# Reshaping an antibody Fv against an Algoriphagus HPt domain

The surface this antibody Fv covers on its target, an HPt domain-containing protein from Algoriphagus, is mostly helical. Methionine, phenylalanine and leucine side chains form a hydrophobic patch, bordered by acidic residues on the helices and a connecting loop. All structures and outcomes here come from computation, and none has been measured.

Target sequence: MTNNYPELHQRIAEMSEGDDDFKMELTMAIYNGLQELLQKYQEGHQEQDQVKIQQIRHKVKPTIAMFEFDDLAESLASGKEILESVGFGDQFTSHAEQFLNLVRKAITEVEYLTK

Starting Fv: VH: QVQLTESGPGLVAPSQSLSITCTVSGFSLSKHGIHWVRQPPGKGLEWLVVIWRNGITGYNSALKSRLSISKDNSKSQVFLKMNSLQTDDTAMYYCARGHNLDYWGQGTTLTVSS VL: DIELTQSPATLSVTPGDSVSLSCRASQSVGSSLHWYQQKSHESPRLLIKYASKLESGIPSRFSGSGSGTDFTLSINSVETEDFGMYFCQQSSIFTSTFGGGTKLEIK

Predicted starting complex, target first:
Amino acid sequence: MTNNYPELHQRIAEMSEGDDDFKMELTMAIYNGLQELLQKYQEGHQEQDQVKIQQIRHKVKPTIAMFEFDDLAESLASGKEILESVGFGDQFTSHAEQFLNLVRKAITEVEYLTK
Amino acid sequence: QVQLTESGPGLVAPSQSLSITCTVSGFSLSKHGIHWVRQPPGKGLEWLVVIWRNGITGYNSALKSRLSISKDNSKSQVFLKMNSLQTDDTAMYYCARGHNLDYWGQGTTLTVSS
Amino acid sequence: DIELTQSPATLSVTPGDSVSLSCRASQSVGSSLHWYQQKSHESPRLLIKYASKLESGIPSRFSGSGSGTDFTLSINSVETEDFGMYFCQQSSIFTSTFGGGTKLEIK
């Protein structure tokens, strides 16, 4: 069992203001946000659609910051730099493979907290 | 003991800026988020903005370019600012606590008129 | 953005009647739907949270049901103190929306 985000459960609990219903709502919101990130980033890469990638990056950034998914934040910043400098190609493909693997790991850890 | 109190200027001219303060007691802004909601006379509720306990914010997309929110945890105060006021910004302005708005202030009236 | 449509806009009833107020969301909000009462010249008051959970201090004649897109607030045997406006609200981490409201008035 990998624990890339050892403080995630506590951070969700603190943000929930002591309300178990809100805690589950936050956990599900994170899970759904990461699922959408996985889908839209992969679609944007496959379609070579910079706008789709920009849109999902902007949509997810607040959630990533609020719950301190620092590895995702760093990888998103790297992907933005690659797209703005050289565009789609081998460098971006390598980034996307690594990024999507990070997203899948994050989804797995958040999914564990939904149970 | 949970209490929220809004204070603001009452009357403001068009094109000017609004600044309203929500002062809270009986809980800490380091533990709870605060929302602003407005209600034009005789109309429904319109959600404006949230500031979470950690300072992260969310805005009504239609008003985002004119709104800002900040807070000072040590003073137990949340500050709402709205620029470029128009007459249809005339409303009662409320602050409310938490994700499900379990406590509300009494509201403060803003009239935008020349 | 998610739209919430409340119906009817006005509901005229006699004290003792039982009523249901509808809130319909433009897309699924799961159970993240809350109900508020606002009496004349007062601030809103939370009644029901998470579609069906009665807030502490609210009379048991109020109940909520629904999930996804269709939600109902029910008042069993309306009392004179219940007349006023009722609003539904969906919430998420970074945005929120209120419905247009239903006015409950004496017939």
């Amino acid at each position: 069992m990998t624990n890339n985000y050892p403080e995630l459960h506590q951070r969700i609990a603190e943000m929930s203001e002591g309300d178990d219903d809100f805690k589950m709502e936050l956990t599900m919101a994170i899970y759904n946000g990461l699922q959408e990130l996985l889908q839209k980033y992969q679609e944007g890469h496959q379609e070579q659609d910079q706008v789709k990638i920009q849109q999902i990056r902007h949509k997810v950034k607040p959630t990533i910051a609020m719950f301190e998914f620092d590895d995702l934040a760093e990888s998103l910043a790297s992907g933005k730099e690659i797209l703005e400098s050289v565009g789609f190609g081998d460098q971006f493909t390598s980034h996307a493979e690594q990024f999507l693997n990070l997203v899948r790991k994050a989804i797995t850890e958040v999914e564990y907290l939904t149970k | 003991q949970v209490q929220l109190t809004e204070s603001g200027p009452g009357l403001v001219a068009p094109s000017q800026s609004l600044s309203i303060t929500c002062t809270v007691s009986g809980f800490s802004l380091s533990k709870h988020g605060i929302h602003w909601v407005r209600q034009p006379p005789g109309k429904g509720l319109e959600w404006l903005v949230v500031i979470w306990r950690n300072g992260i914010t969310g805005y009504n997309s239609a008003l985002k370019s004119r709104l800002s929110i900040s807070k000072d945890n040590s003073k137990s105060q949340v500050f709402l600012k709205m620029n470029s006021l128009q007459t249809d910004d005339t409303a009662m302005y409320y602050c409310a606590r938490g994700h499900n708005l379990d406590y509300w202030g009494q509201g403060t009236t803003l009239t935008v008129s020349s | 953005d998610i739209e919430l449509t409340q119906s009817p806009a006005t509901l005229s009833v006699t004290p003792g009647d039982s009523v249901s107020l509808s809130c319909r969301a433009s897309q699924s909000v799961g159970s993240s739907l809350h109900w508020y009462q606002q009496k004349s010249h007062e601030s809103p008051r939370l009644l029901i949270k998470y579609a069906s959970k009665l807030e502490s201090g609210i009379p048991s004649r109020f109940s909520g049901s629904g999930s996804g897109t269709d939600f109902t607030l029910s008042i069993n045997s309306v009392e004179t103190e219940d007349f006023g406006m009722y609003f539904c609200q969906q919430s998420s981490i970074f945005t929120s929306t209120f419905g247009g409201g239903t006015k409950l008035e004496i017939k």

Binder residues carry H: or L: for the heavy or light chain, and target residues have no prefix. Numbering is sequential along each chain. Each mutant is built on, and compared with, the best design so far, which we call the parent sequence.

## 1. L:Y50E

L:Tyr50 in CDR-L2 rests against Asp21 and Phe22. Introduced into the parent sequence, L:Y50E produces a large loss in predicted binding. The mutant has no reliable docked pose, so we cannot read its contacts. Probably removing the ring and putting a negative charge beside Asp21 both cost something. The tyrosine stays.

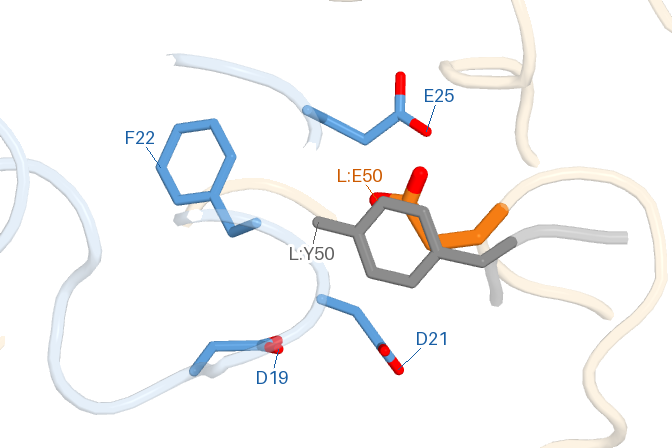
L:Y50E near Asp19, Asp21, Phe22 and Glu25, with the old side chain in gray, the new one in orange and target residues in blue. Each close-up shows one of several predicted models, with close polar atoms joined by dashes; the text follows the consensus of the predictions, so the two can differ.

## 2. L:K53Y

L:Lys53, in the same loop, lies against Asp21 and forms a salt bridge with it. Swap in L:K53Y and the Fv is predicted to end up a far weaker binder. Again the model cannot place it with confidence. Tyrosine has no positive charge to offer the aspartate, which is the likely problem, and the lysine is kept.

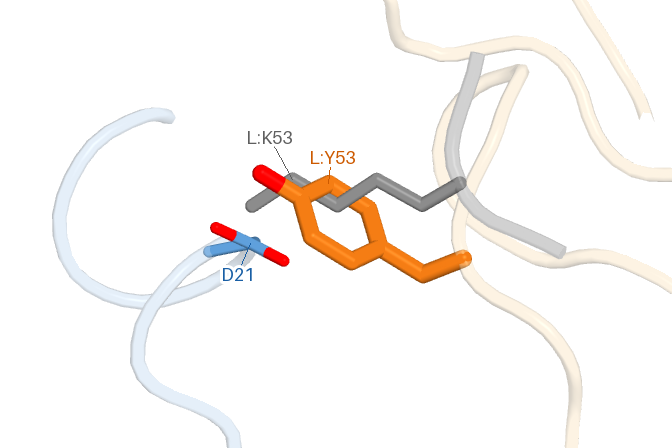
L:K53Y beside Asp21.

## 3. H:H32Y

H:His32 in CDR-H1 leans on Glu17 in the target's loop. Setting H:H32Y against the parent sequence, the advantage in predicted binding goes to the mutant. Tyrosine touches the same glutamate and finds no new partner, so the contacts alone do not explain the gain. Its larger ring may cover that side chain better. This mutant becomes the parent sequence.

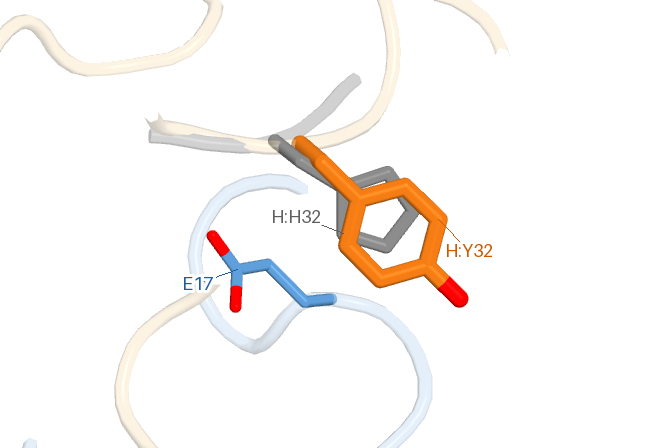
H:H32Y beside Glu17.

## 4. H:K31E and L:S31G

Both positions are peripheral, with H:Lys31 grazing Glu17 and L:Ser31 grazing Glu25. Together, H:K31E and L:S31G are about neutral for predicted binding. The replacements remain just as marginal, which may be why even a charge reversal is tolerated. Elsewhere, H:Trp52 loses Met66, L:Phe94 loses Thr63 and H:Asn100 drops its hydrogen bond to Asp19, with no clear net cost. Neither swap is carried forward.

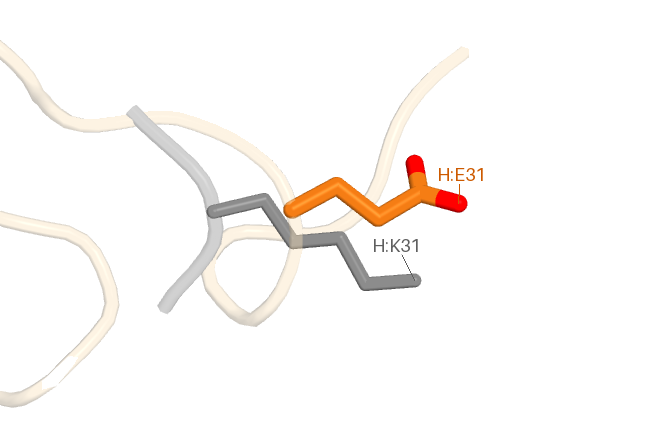
H:K31E, with no target residue close enough to be drawn.

## 5. L:F94Y

L:Phe94 in CDR-L3 sits against Pro62, Thr63 and Met66. If the binder acquires L:F94Y, the complex is expected to be less stable. Yet the tyrosine keeps Pro62 and Met66, and adds hydrogen bonds to the backbone of Pro62 and Thr63 and to the Thr63 side chain.

Meanwhile H:Trp52 loses Met66 and L:Tyr50 loses a contact with Glu25. The new bonds may not repay the cost of stripping water from the hydroxyl and shifting the nearby packing. Phenylalanine stays.

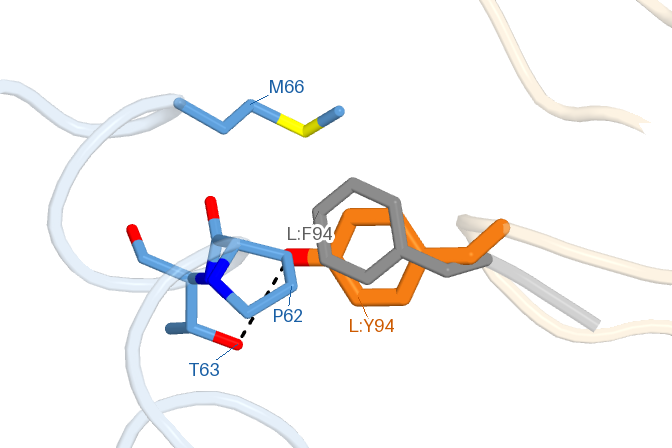
L:F94Y against Pro62, Thr63 and Met66.

## 6. H:N100G and L:F94L

H:Asn100 in CDR-H3 hydrogen-bonds to Asp19, and L:Phe94 still spans Pro62, Thr63 and Met66. In the modelled complex, the mutant carrying H:N100G and L:F94L binds less favorably than the parent sequence. Glycine makes no lasting contact, and leucine reaches only Pro62. Either loss could be responsible, though the leucine's reduced coverage suggests that this site suits a broad, flat ring. Both swaps are dropped.

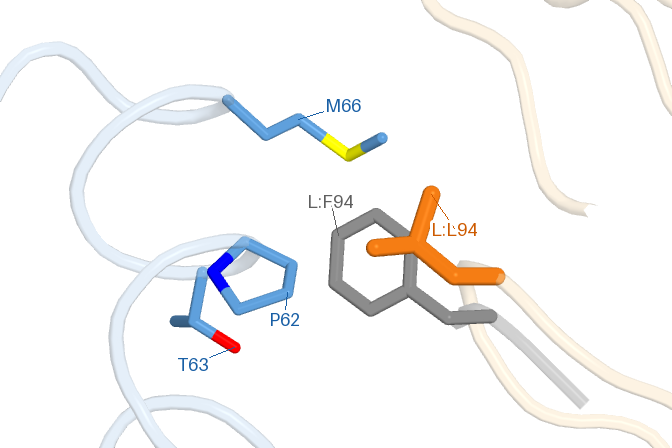
L:F94L near Pro62, Thr63 and Met66.

## 7. H:N54F and H:N100T

H:Asn54 in CDR-H2 touches Met15, while H:Asn100 has its hydrogen bond to Asp19. Introduced together, H:N54F and H:N100T produce a gain in predicted binding. Phenylalanine lies along Arg11, Glu14 and Met15, where a ring can cover the nonpolar stretches of long side chains. Threonine only brushes Asp19, and the contacts of H:Trp52 with Met66 and L:Tyr50 with Glu25 disappear.

The wider packing is a tempting explanation, but this mutant cannot separate the two swaps. Both enter the parent sequence.

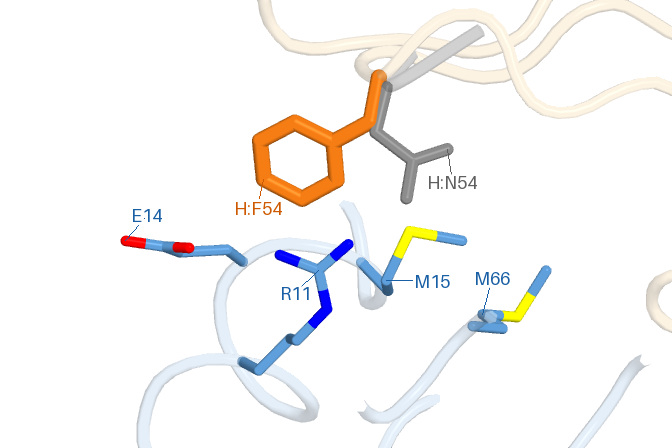
H:N54F with Arg11, Glu14, Met15 and Met66.

## 8. L:I93S

L:Ile93 in CDR-L3 nestles among Leu26, Met66 and Phe67. Swap in L:I93S and the Fv becomes a weaker binder in the prediction. Serine holds no steady contact with the target. Neighboring L:Phe94 picks up Phe67 but gives up Pro62, and H:Phe54 loses Met15. A small polar side chain probably leaves this hydrophobic patch underfilled, so the isoleucine is retained.

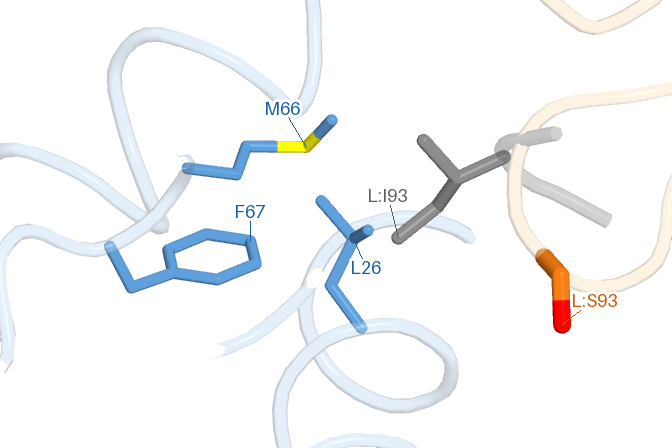
L:I93S facing Leu26, Met66 and Phe67.

## 9. H:G98P

H:Gly98 in CDR-H3 makes only a glancing contact with Glu17. Comparing H:G98P with the parent sequence, predicted binding favors the parent by a wide margin, and no trustworthy pose emerges for the mutant. Proline adds bulk, restricts the backbone and removes an amide hydrogen, any of which could disturb a loop this close to the target. Glycine stays.

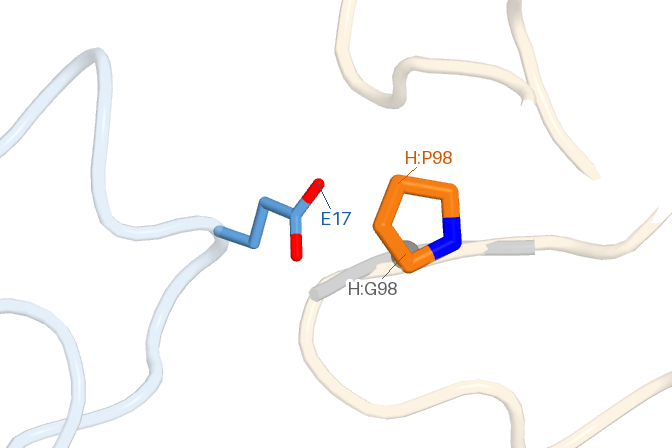
H:G98P beside Glu17, with the mutant laid onto the pose of the parent sequence.

## 10. H:Y32W, H:G98F and L:S32Y

H:Tyr32 rests on Glu17, H:Gly98 grazes it, and L:Ser32 in CDR-L1 hydrogen-bonds to Glu25. Combining H:Y32W, H:G98F and L:S32Y hurts predicted binding badly. All three new rings do reach the target: tryptophan meets Glu17, phenylalanine meets Glu17, Asp19 and Phe22, and tyrosine lies against Glu25 without the hydrogen bond.

However, the backbone hydrogen bonds from H:Gly33 and H:His99 to Glu17 both vanish, as does the packing of H:Arg53 on Glu14. The added bulk seems to push Glu17 out of its seat, though no single swap can be blamed. None is kept.

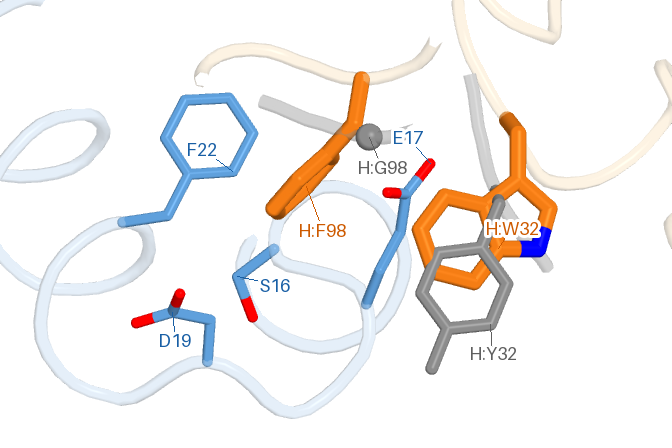
H:G98F and H:Y32W around Ser16, Glu17, Asp19 and Phe22.

## 11. H:Y32S

The ring of H:Tyr32 lies against Glu17. If the binder acquires H:Y32S, the modelled complex is less stable. Serine scarcely reaches the glutamate. Taken with the earlier gain over histidine, this suggests that tyrosine's value lies in the surface its ring covers, which a hydroxyl on a short side chain cannot replace. The parent sequence is unchanged.

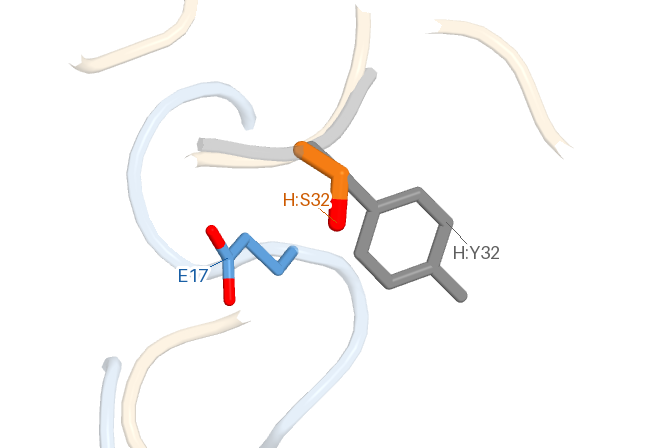
H:Y32S beside Glu17.

## 12. H:F54N and L:S32H

H:Phe54 lies along Arg11, Glu14 and Met15, and L:Ser32 hydrogen-bonds to Glu25. The mutant with H:F54N and L:S32H is computed to bind less favorably than the parent sequence. Asparagine touches only Met15, and histidine rests on Glu25 without a hydrogen bond. H:Trp52 regains Met66 and L:Ile93 reaches Ala29, evidently too little to compensate. The lost packing or the lost bond could each account for the result, and neither swap is adopted.

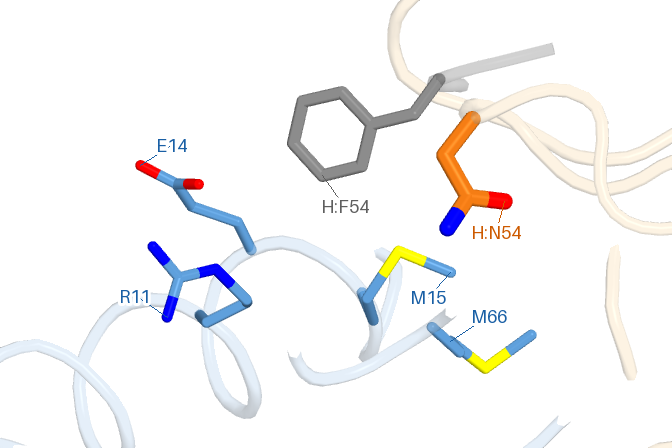
H:F54N with Arg11, Glu14, Met15 and Met66.

## 13. H:Y32F, H:R53I and L:I93M

H:Tyr32 covers Glu17, H:Arg53 in CDR-H2 lies against Glu14 and hydrogen-bonds to its backbone, and L:Ile93 contacts Leu26, Met66 and Phe67. Introduced into the parent sequence, H:Y32F, H:R53I and L:I93M produce a gain in predicted binding.

Phenylalanine keeps the Glu17 contact. Isoleucine gives up the hydrogen bond but packs against both Glu14 and Met15, while the longer, flexible methionine holds all three earlier partners and adds Met15. L:Tyr50 also gains packing on Glu25 as H:His99 loses it. Fuller nonpolar coverage of Met15 is a plausible reason, but the credit belongs to the set. All three are carried forward.

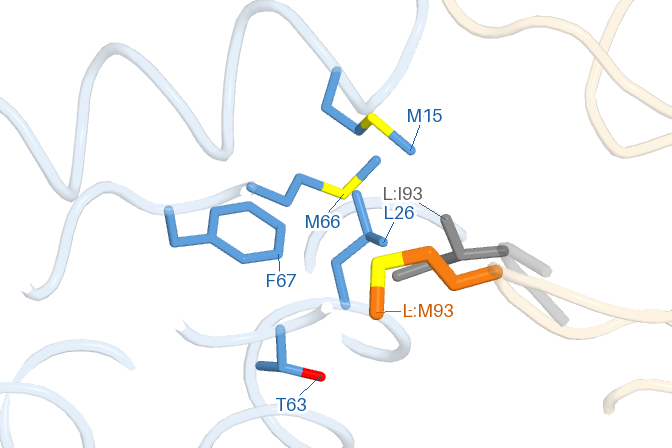
L:I93M among Met15, Leu26, Thr63, Met66 and Phe67.

## 14. H:F54N

In this parent sequence, H:Phe54 touches Arg11 and Glu14. Swap in H:F54N alone and the Fv is predicted to bind about as well as before. Asparagine contacts Met15 instead, and packing on Glu25 passes from L:Tyr50 back to H:His99.

The ring is therefore dispensable in this background. That casts suspicion on L:S32H in mutant 12 and cautions against crediting H:N54F for mutant 7, although the new neighbor H:Ile53 may have changed what position 54 contributes. With no gain from the swap, phenylalanine stays.

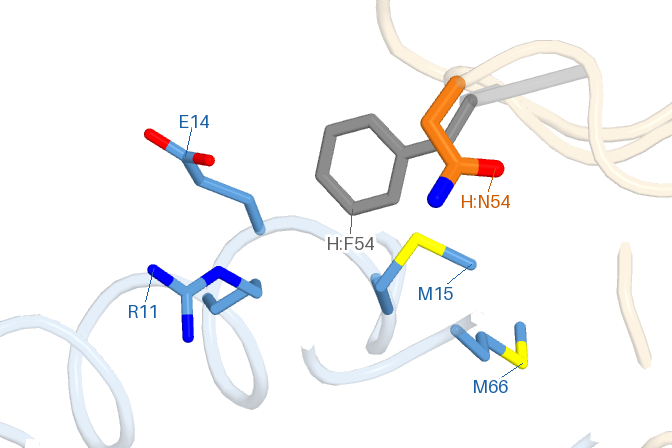
H:F54N near Arg11, Glu14, Met15 and Met66.

## 15. H:F32Y and H:G98L

H:Phe32 packs against Glu17, which H:Gly98 only skims. Setting H:F32Y with H:G98L against the parent sequence, the predicted advantage goes overwhelmingly to the parent. Leucine now presses on Glu17, tyrosine hardly reaches it, and the backbone hydrogen bond from H:His99 is lost.

Tyrosine served well at position 32 earlier, so leucine is the likelier cause. As in mutant 10, a bulky residue at position 98 coincides with the loss of backbone bonding to Glu17. Neither swap is kept.

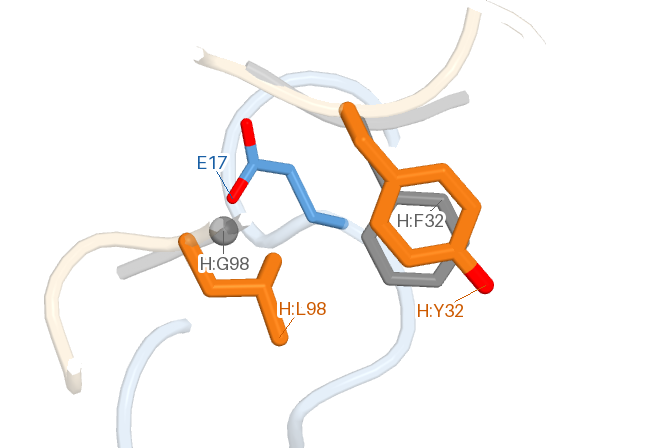
H:F32Y and H:G98L around Glu17.

## What the target wants from a binder

The best design overall is mutant 13, which differs from the start by H:H32F, H:R53I, H:N54F, H:N100T and L:I93M. It is predicted to bind far better than the starting Fv, and its interface is modelled with confidence.

Final Fv: VH: QVQLTESGPGLVAPSQSLSITCTVSGFSLSKFGIHWVRQPPGKGLEWLVVIWIFGITGYNSALKSRLSISKDNSKSQVFLKMNSLQTDDTAMYYCARGHTLDYWGQGTTLTVSS VL: DIELTQSPATLSVTPGDSVSLSCRASQSVGSSLHWYQQKSHESPRLLIKYASKLESGIPSRFSGSGSGTDFTLSINSVETEDFGMYFCQQSSMFTSTFGGGTKLEIK

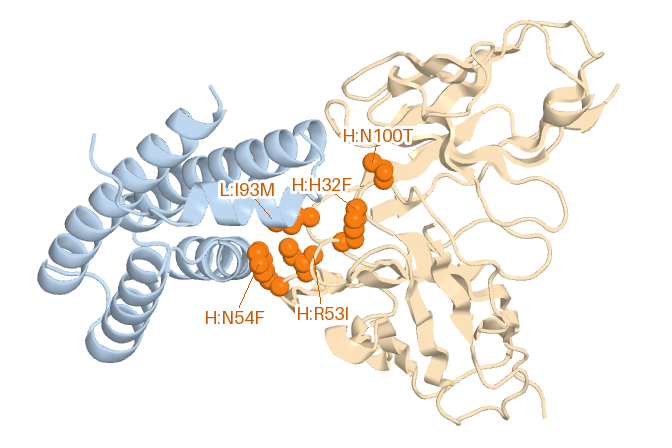
The final complex, with the target in pale blue, the binder in pale orange and the side chains that differ from the start as orange spheres.

The predictions favor nonpolar coverage of Met15, Phe22, Leu26, Met66 and Phe67. H:Trp52, H:Ile53, H:Ile56 and L:Met93 supply much of it, with L:Phe94 extending over Pro62. Position L:93 suits a sizeable hydrophobic side chain, and L:94 does best with phenylalanine among the residues tried. H:54 is more forgiving, accepting either phenylalanine or asparagine.

Around Glu17, they favor a six-membered aromatic ring at H:32 and glycine at H:98, leaving room for the backbone hydrogen bonds from H:Gly33 and H:His99. Along the rest of the acidic border, they favor the ring of L:Tyr50, the positive charge of L:Lys53 at Asp21 and, less certainly, a small hydrogen-bonding residue at L:32 facing Glu25, which H:His99 also engages.

The swaps to avoid, on these predictions, are those that put a negative charge beside Asp21, remove its salt bridge, shrink H:32 or L:93 to serine, or put proline or bulk at H:98. Extra contacts are no guarantee of a gain, particularly when they come at the expense of the backbone bonds that hold Glu17.